# A minibinder against bacterial UDP-glucose 4-epimerase

Target sequence: MHGLRYAALRYFNACGALPGRGEAHQPETHLIPRLMQVALGQQASFSIHGTDYATPDGTCIRDYIHIADLAAAHLVALHALSTQPVLTYNLGSGHGYSVRQLLERARSITGCAIPATEAPRRAGDAARLVAQPAKIERELGWRAQHSALDGILTSAWEWHRSHPHGYPAA

Starting binder: MSKEDKKFLKKALKFIEKAYKKGIKSLSFKAKINGYPIKIKVVFNDDGGIETVIYIGDDEDFDEDEYFKNLKELKKFFKKKR

Structure prediction before any mutation:
Amino acid sequence: MHGLRYAALRYFNACGALPGRGEAHQPETHLIPRLMQVALGQQASFSIHGTDYATPDGTCIRDYIHIADLAAAHLVALHALSTQPVLTYNLGSGHGYSVRQLLERARSITGCAIPATEAPRRAGDAARLVAQPAKIERELGWRAQHSALDGILTSAWEWHRSHPHGYPAA
Amino acid sequence: MSKEDKKFLKKALKFIEKAYKKGIKSLSFKAKINGYPIKIKVVFNDDGGIETVIYIGDDEDFDEDEYFKNLKELKKFFKKKR
Repeated sequence: MHGLRYAALRYFNACGALPGRGEAHQPETHLIPRLMQVALGQQASFSIHGTDYATPDGTCIRDYIHIADLAAAHLVALHALSTQPVLTYNLGSGHGYSVRQLLERARSITGCAIPATEAPRRAGDAARLVAQPAKIERELGWRAQHSALDGILTSAWEWHRSHPHGYPAA
Repeated sequence: MSKEDKKFLKKALKFIEKAYKKGIKSLSFKAKINGYPIKIKVVFNDDGGIETVIYIGDDEDFDEDEYFKNLKELKKFFKKKR
């Protein structure tokens, strides 16, 4: 049992908010916070960057995973290190949603118009980034349980409505 | 697996997200989870990917520039005014 044991877990940075634990920053790669800002009237419109990708509706597809699911995966992997010395896993819901799907669901969940405009592609945006968590699901029985799109959007909306300017500085 | 360990990891993952927002390229810290002393190394890839490596036992080299002895020290780093 001695010697170096490690688990390497890889995921994309596209989390939804937990109640009282939202994200308060402005990188354009975090679409869900941007959608919520527009819904709150903090931004005039949501920009769809690229509508000509080779995807069903022309917009980028991403995998969204809730922080609760990430934490559960880390615990399961840590426990498995007691019997397996080296673990490598991709984490995600395994399901992709396009930017237009996000927008449509956000309008429904918030009840807000969320005006949108189309803009050129951003450099470095891939058409599809969807995790393949089959290995951790098969080997450790872990599955994302809080990462259905509507659940992610609902928790983000609740957080942003209660923290319109994010967390204050210390 | 305890509720306390799950809450601890959610807190750690939140601070890892803060490091990403500050443009930090990697960080390392030590913790104790489920009775095991562990080391956690985090690497932030340019494509938006995050890799968390949890080590038990003898250490590999860490990026010493962003090394913290525990999660409390990491938390203070992000709360402290400069």

All structures and binding effects described here were computed, not measured.

## The paired strand and the first helix

The first design combined K7D and T52F. Binder Lys7 had no steady target contact, while Thr52, in the third strand, made a backbone hydrogen bond with target Leu9 and rested against target His74. Computed binding fell sharply, and no reliable pose emerged. A phenyl ring may have been too bulky between the target's strand and helix, although K7D could also have contributed.

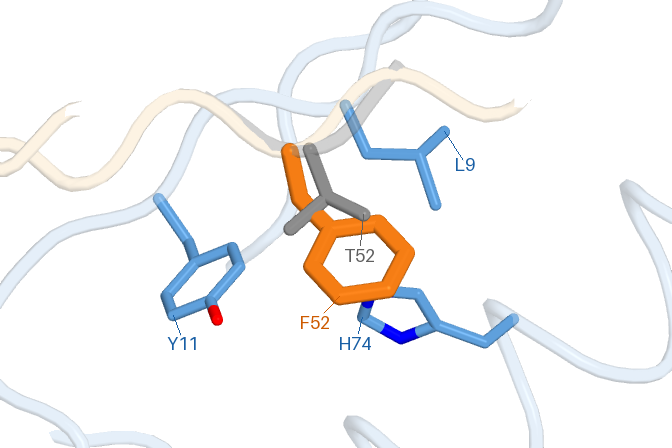
T52F near target Leu9, Tyr11 and His74, with the old side chain gray, the new one orange and target residues blue. Only one of the repeated predictions is pictured each time, with dashes for its possible hydrogen bonds; a bond that most other predictions lack is treated as absent in the text.

Next came L13I and E60K. Binder Leu13, in the first helix, sat against target Ile67, Leu70 and Ala71, and the loop residue Glu60 touched target Leu4. The pair was predicted to diminish binding. Ile13 kept leucine's partners, but Lys60 lost Leu4, which binder Phe62 now touched. That loss may have mattered, as may the poorer fit of a β-branched residue to a helix.

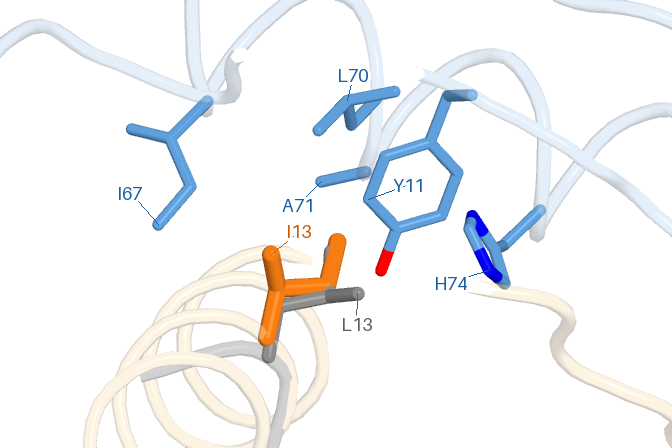
L13I beside target Ile67, Leu70 and Ala71.

M1A, L13K and I38E were tried together. Besides Leu13, they replaced binder Met1, which lay on target Leu75, Val76 and His79, and Ile38, which grazed target Leu78. They were predicted to be very harmful, and the binder could not be placed with confidence. Each removed a large nonpolar side chain, and lysine probably suited the greasy patch at position 13 poorly.

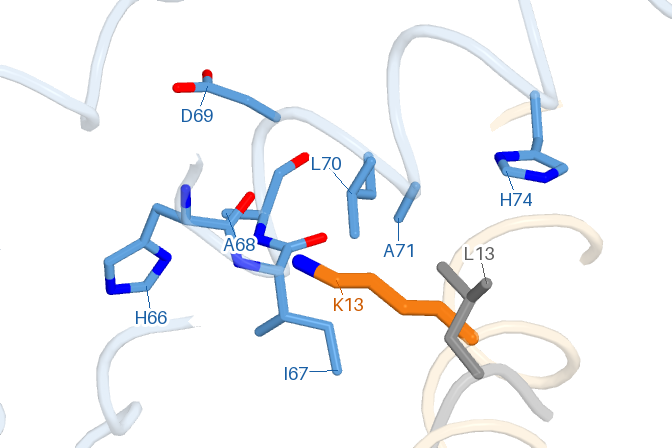
L13K, laid onto the earlier pose, near target Ile67, Leu70 and Ala71.

L13V and E60Q revisited the binder residues facing the target's Ile67 patch and Leu4. Computed binding went down. Val13 no longer reached target Leu70, and Gln60 left Leu4. The binder shifted, bringing its Tyr20 to target His30 but taking its Leu9 off His74 and its Lys10 off Ala68. Valine was possibly too short to hold the helix in place.

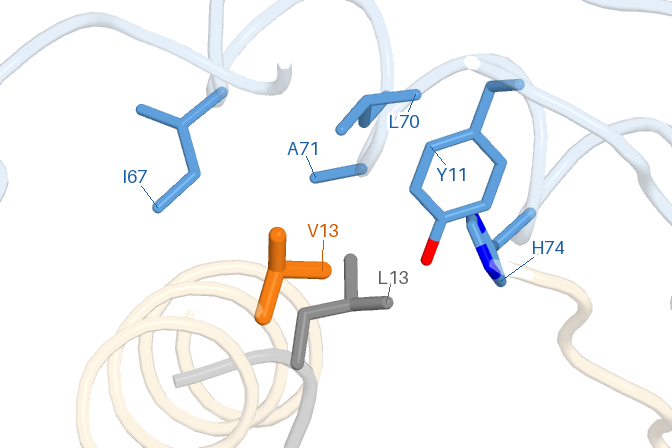
L13V with target Ile67, Leu70 and Ala71.

## Around target Arg10 and Tyr11

S2P replaced a binder loop residue with no lasting contact, and E51Y a strand residue that brushed target Ala8, Leu9 and Arg10. This design was predicted to diminish binding. Tyr51 lay against Arg10, but the pose moved, and binder Lys6 and Lys10 lost target Leu75 and Ala68. The new contact apparently did not make up for a looser helix or the loss of an acid near the arginine.

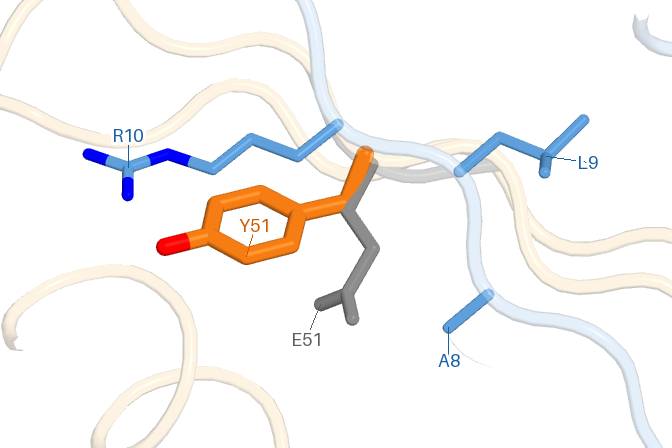
E51Y beside target Ala8, Leu9 and Arg10.

G48M and T52Y both changed the binder's third strand, where Gly48 skimmed target Phe12 and Thr52 met target Leu9 and His74. Computed binding dropped steeply, with no dependable pose. The result resembled that with Phe52, suggesting little room for a ring there, though replacing a flexible glycine might itself have strained the strand.

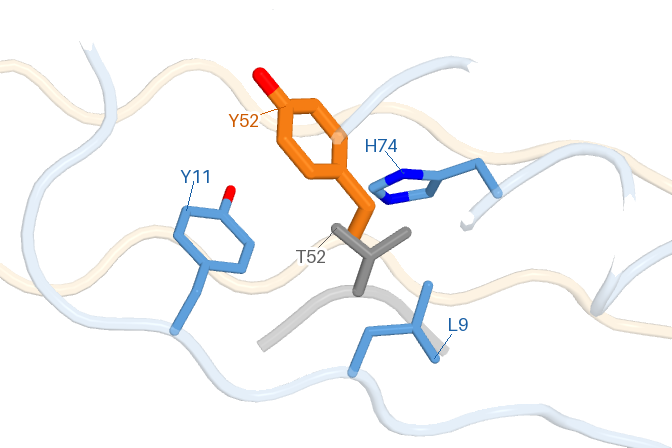
T52Y near target Leu9, Tyr11 and His74.

Another design carried K11R, L13F and I50R. Binder Lys11 had no regular partner, Leu13 covered the Ile67 patch, and Ile50 met target Tyr11 through both a backbone hydrogen bond and packing. The set was predicted to be harmless but no improvement, and it was not kept. Phe13 added target Tyr11 and His74 to leucine's contacts. Arg50 retained Tyr11 and bonded to the backbone of target Phe12, while Arg11 stayed free. In the shifted pose, binder Glu17 hydrogen-bonded to Tyr11, but binder Leu9 lost His74. The patch seemed able to accept a larger nonpolar residue, though the added contacts brought no predicted gain.

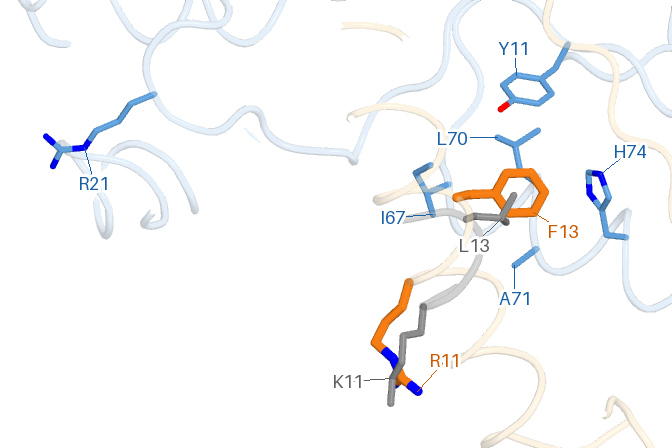
L13F and K11R, with target Tyr11, Arg21, Ile67, Leu70, Ala71 and His74.

N45E was paired with T52V. Binder Asn45, in the second strand, only just reached target Arg10, and Thr52 lay against target Leu9 and His74. These mutations were predicted to boost binding, and the design became the current lead. Glu45 formed a salt bridge with Arg10, Val52 preserved the backbone bond and packing, and a shift brought binder Leu13 onto target Tyr11. Valine has threonine's shape with a methyl in place of the hydroxyl, which plausibly suited this snug site. Either that or the new charge pair could account for the gain.

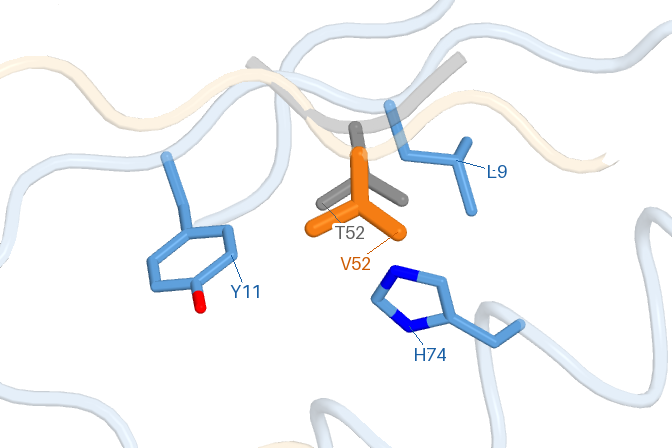
T52V against target Leu9, Tyr11 and His74.

## The strand's end, the loops and the Ile67 patch

I56M and F77W were introduced into the current lead. Binder Ile56 made a backbone hydrogen bond with target Arg5 and nestled against Arg5, Leu78 and Leu81. Phe77, in the binder's second helix, had no steady target contact. Computed binding went far down, and no credible pose remained. Methionine may have supported the strand less well, or tryptophan may have disturbed the binder's own packing.

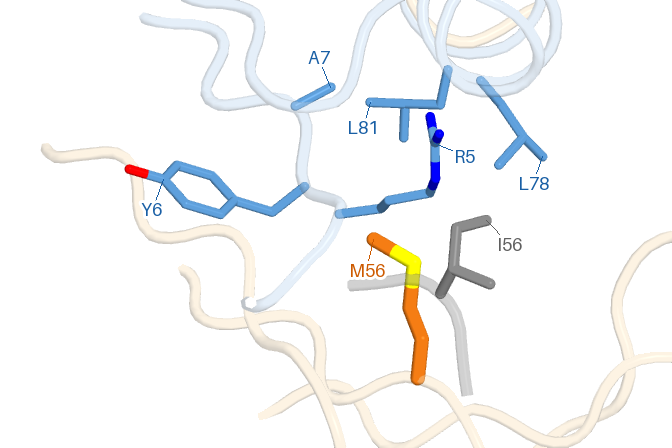
I56M, laid onto the earlier pose, near target Arg5, Leu78 and Leu81.

D46L, E60H and R82Q all fell in binder loops, and of the old residues only Glu60 had a regular partner, target Leu4. The combination was predicted to be very harmful and yielded no trustworthy placement. The contacts did not explain so large an effect.

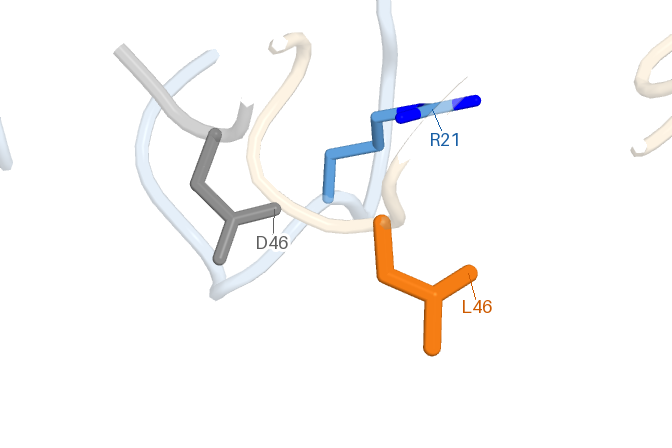
D46L, laid onto the earlier pose, near target Arg21.

L13V was then combined with K21S. In the current lead, binder Leu13 touched target Tyr11, Ile67, Leu70 and Ala71, while Lys21 grazed target His30. Computed binding plunged, leaving the pose uncertain. Valine again may have underfilled the patch, but the serine's share could not be separated.

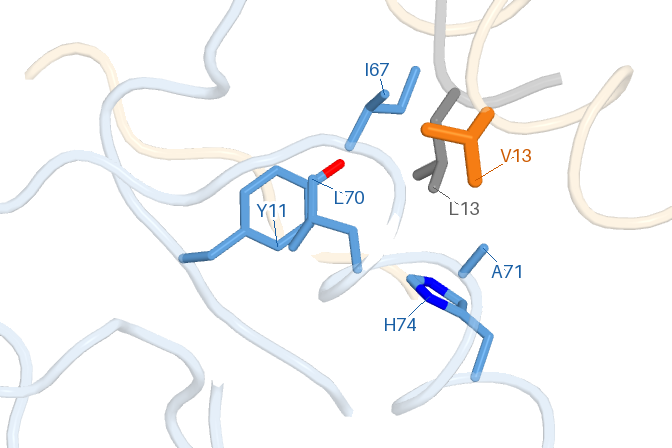
L13V near target Tyr11, Ile67, Leu70 and Ala71.

I56M appeared next with D58N, changing the binder residue against target Arg5, Leu78 and Leu81 and a loop aspartate without a stable contact. The pair was predicted to diminish binding. Met56 kept the backbone bond and the leucines but stopped packing against Arg5, and Asn58 remained free. Binder Leu13 traded target Tyr11 for His74. Branched, strand-favoring isoleucine probably fitted better than flexible methionine.

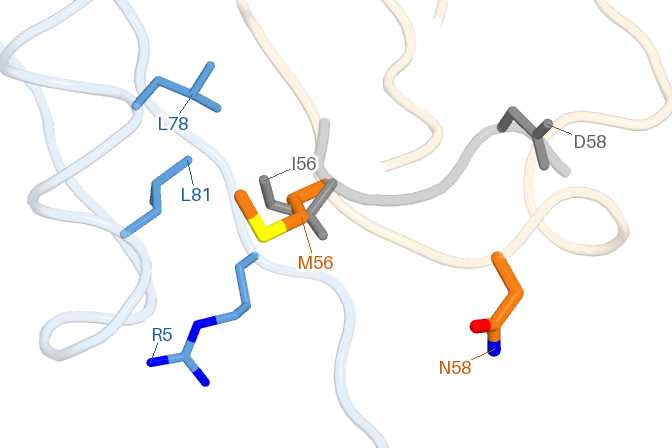
I56M and D58N, with target Arg5, Leu78 and Leu81.

## The binder's helices and the target's loops

L9A, Y20Q and K81Q changed the binder's helices. Its Leu9 leaned on target Ala71, His74 and Leu75, its Tyr20 lay on target Asn13, Ala17 and Leu18, and its Lys81 had no steady partner. The design was predicted to be harmful. In a shifted pose, Ala9 fell short of His74, Gln20 hydrogen-bonded to Asn13, and Gln81 brushed target Asn90 and Gln132. Reduced nonpolar coverage at position 9 was a plausible cause.

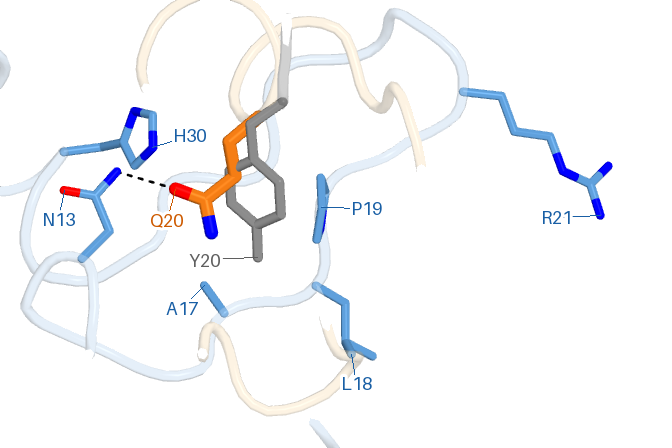
Y20Q near target Asn13, Ala17 and Leu18.

Y20Q also came with D58N and D59K, replacing the tyrosine on target Asn13, Ala17 and Leu18 and two binder loop aspartates that lacked lasting contacts. Computed binding went up, making this the current lead. Neither Gln20 nor Lys59 held a steady contact, and Asn58 only skimmed target His2 and Gly3. The binder moved, its Val52 gaining target Tyr11 while its Gly48 and Ile50 lost Asn13. These contacts offered no clear explanation. Y20Q and D58N had each appeared in a less favored design, so the combination may have mattered.

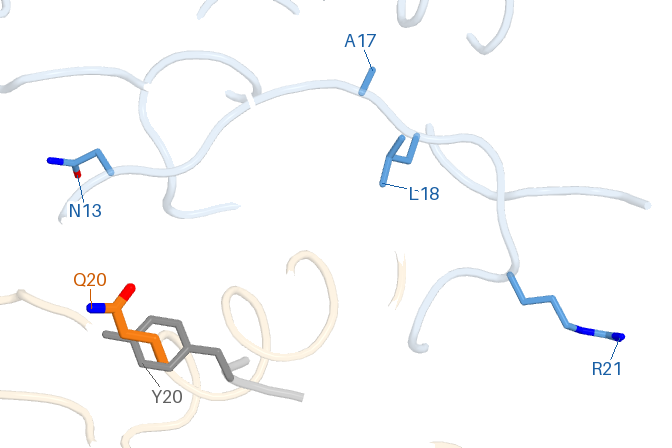
Y20Q with target Asn13, Ala17, Leu18 and Arg21.

K21S and F77W were made on this new background, where binder Lys21 formed a salt bridge with target Glu28 and rested on His30, and Phe77 had no steady target contact. They were predicted to diminish binding greatly. The pose changed, Ser21 merely brushed target Gln26 and His30, and Trp77 found no partner. Losing the salt bridge probably hurt, although both mutations had already featured in steep predicted declines.

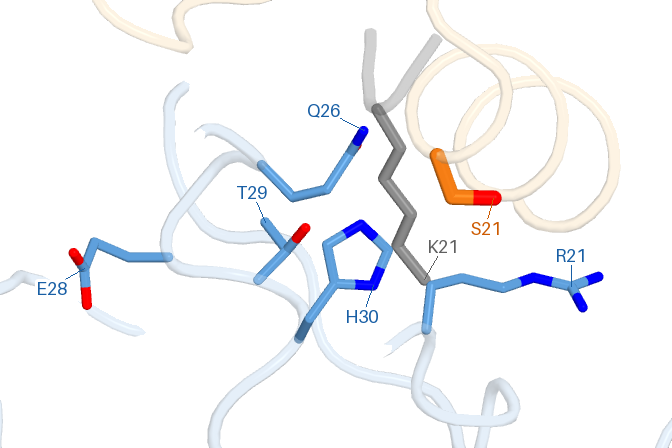
K21S near target Gln26, Glu28 and His30.

N70A and F77W replaced two binder residues that had no regular target partners. Computed binding fell a long way. Ala70 met target Tyr6, and Trp77 lay on target Ala8, Arg10, Thr88 and Tyr89. However, the binder moved, its Met1 leaving target His79 and its Val52 and Ile54 leaving His74. The new contacts seemed to come at the expense of central packing. Every design with Trp77 fared much worse in the predictions, though it was never tested alone.

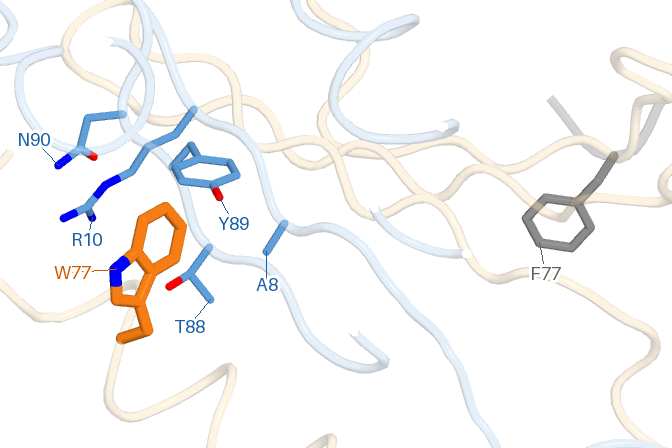
F77W, with the old binder laid onto the new pose, near target Ala8, Arg10, Thr88 and Tyr89.

## The whole interface

The best design carried N45E and T52V together with Y20Q, D58N and D59K. Its predicted binding was far better than the starting binder's, and its interface was modelled with confidence.

Final binder: MSKEDKKFLKKALKFIEKAQKKGIKSLSFKAKINGYPIKIKVVFEDDGGIEVVIYIGNKEDFDEDEYFKNLKELKKFFKKKR

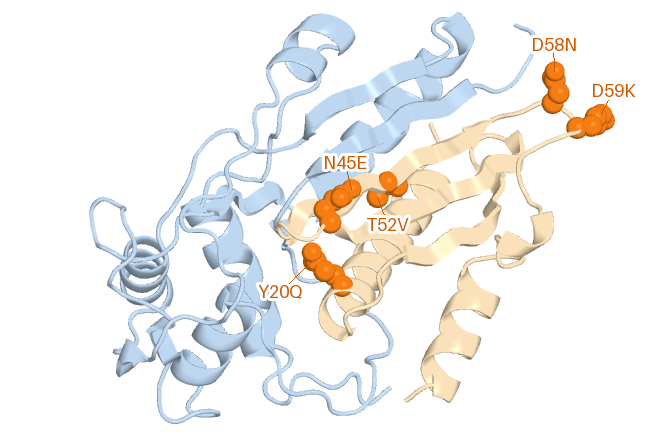
The final complex, with the target pale blue, the binder pale orange and side chains that differ from the start as orange spheres.

The predictions favored a binder strand paired along the target's, with binder Ile50, Val52, Ile54 and Ile56 making backbone hydrogen bonds to target Tyr11, Leu9, Ala7 and Arg5. Compact β-branched side chains suited positions 52 and 56, against target His74 and Leu78. Binder Met1, Leu9 and Leu13 supplied nonpolar cover for the target helix from Ile67 to His79, with phenylalanine also tolerated at 13. At the edges, the favored design placed an acid at 45 opposite target Arg10 and a lysine at 21 opposite target Glu28.

Since mutations always came in groups, individual assignments remained inferences. The predictions argued against aromatic rings at binder position 52, charged or β-branched residues at 13, shortening Leu9 or Lys21, methionine at 56, replacing Glu60, and tryptophan at 77. Extra contacts were not favored when they came with looser packing on the target's helix.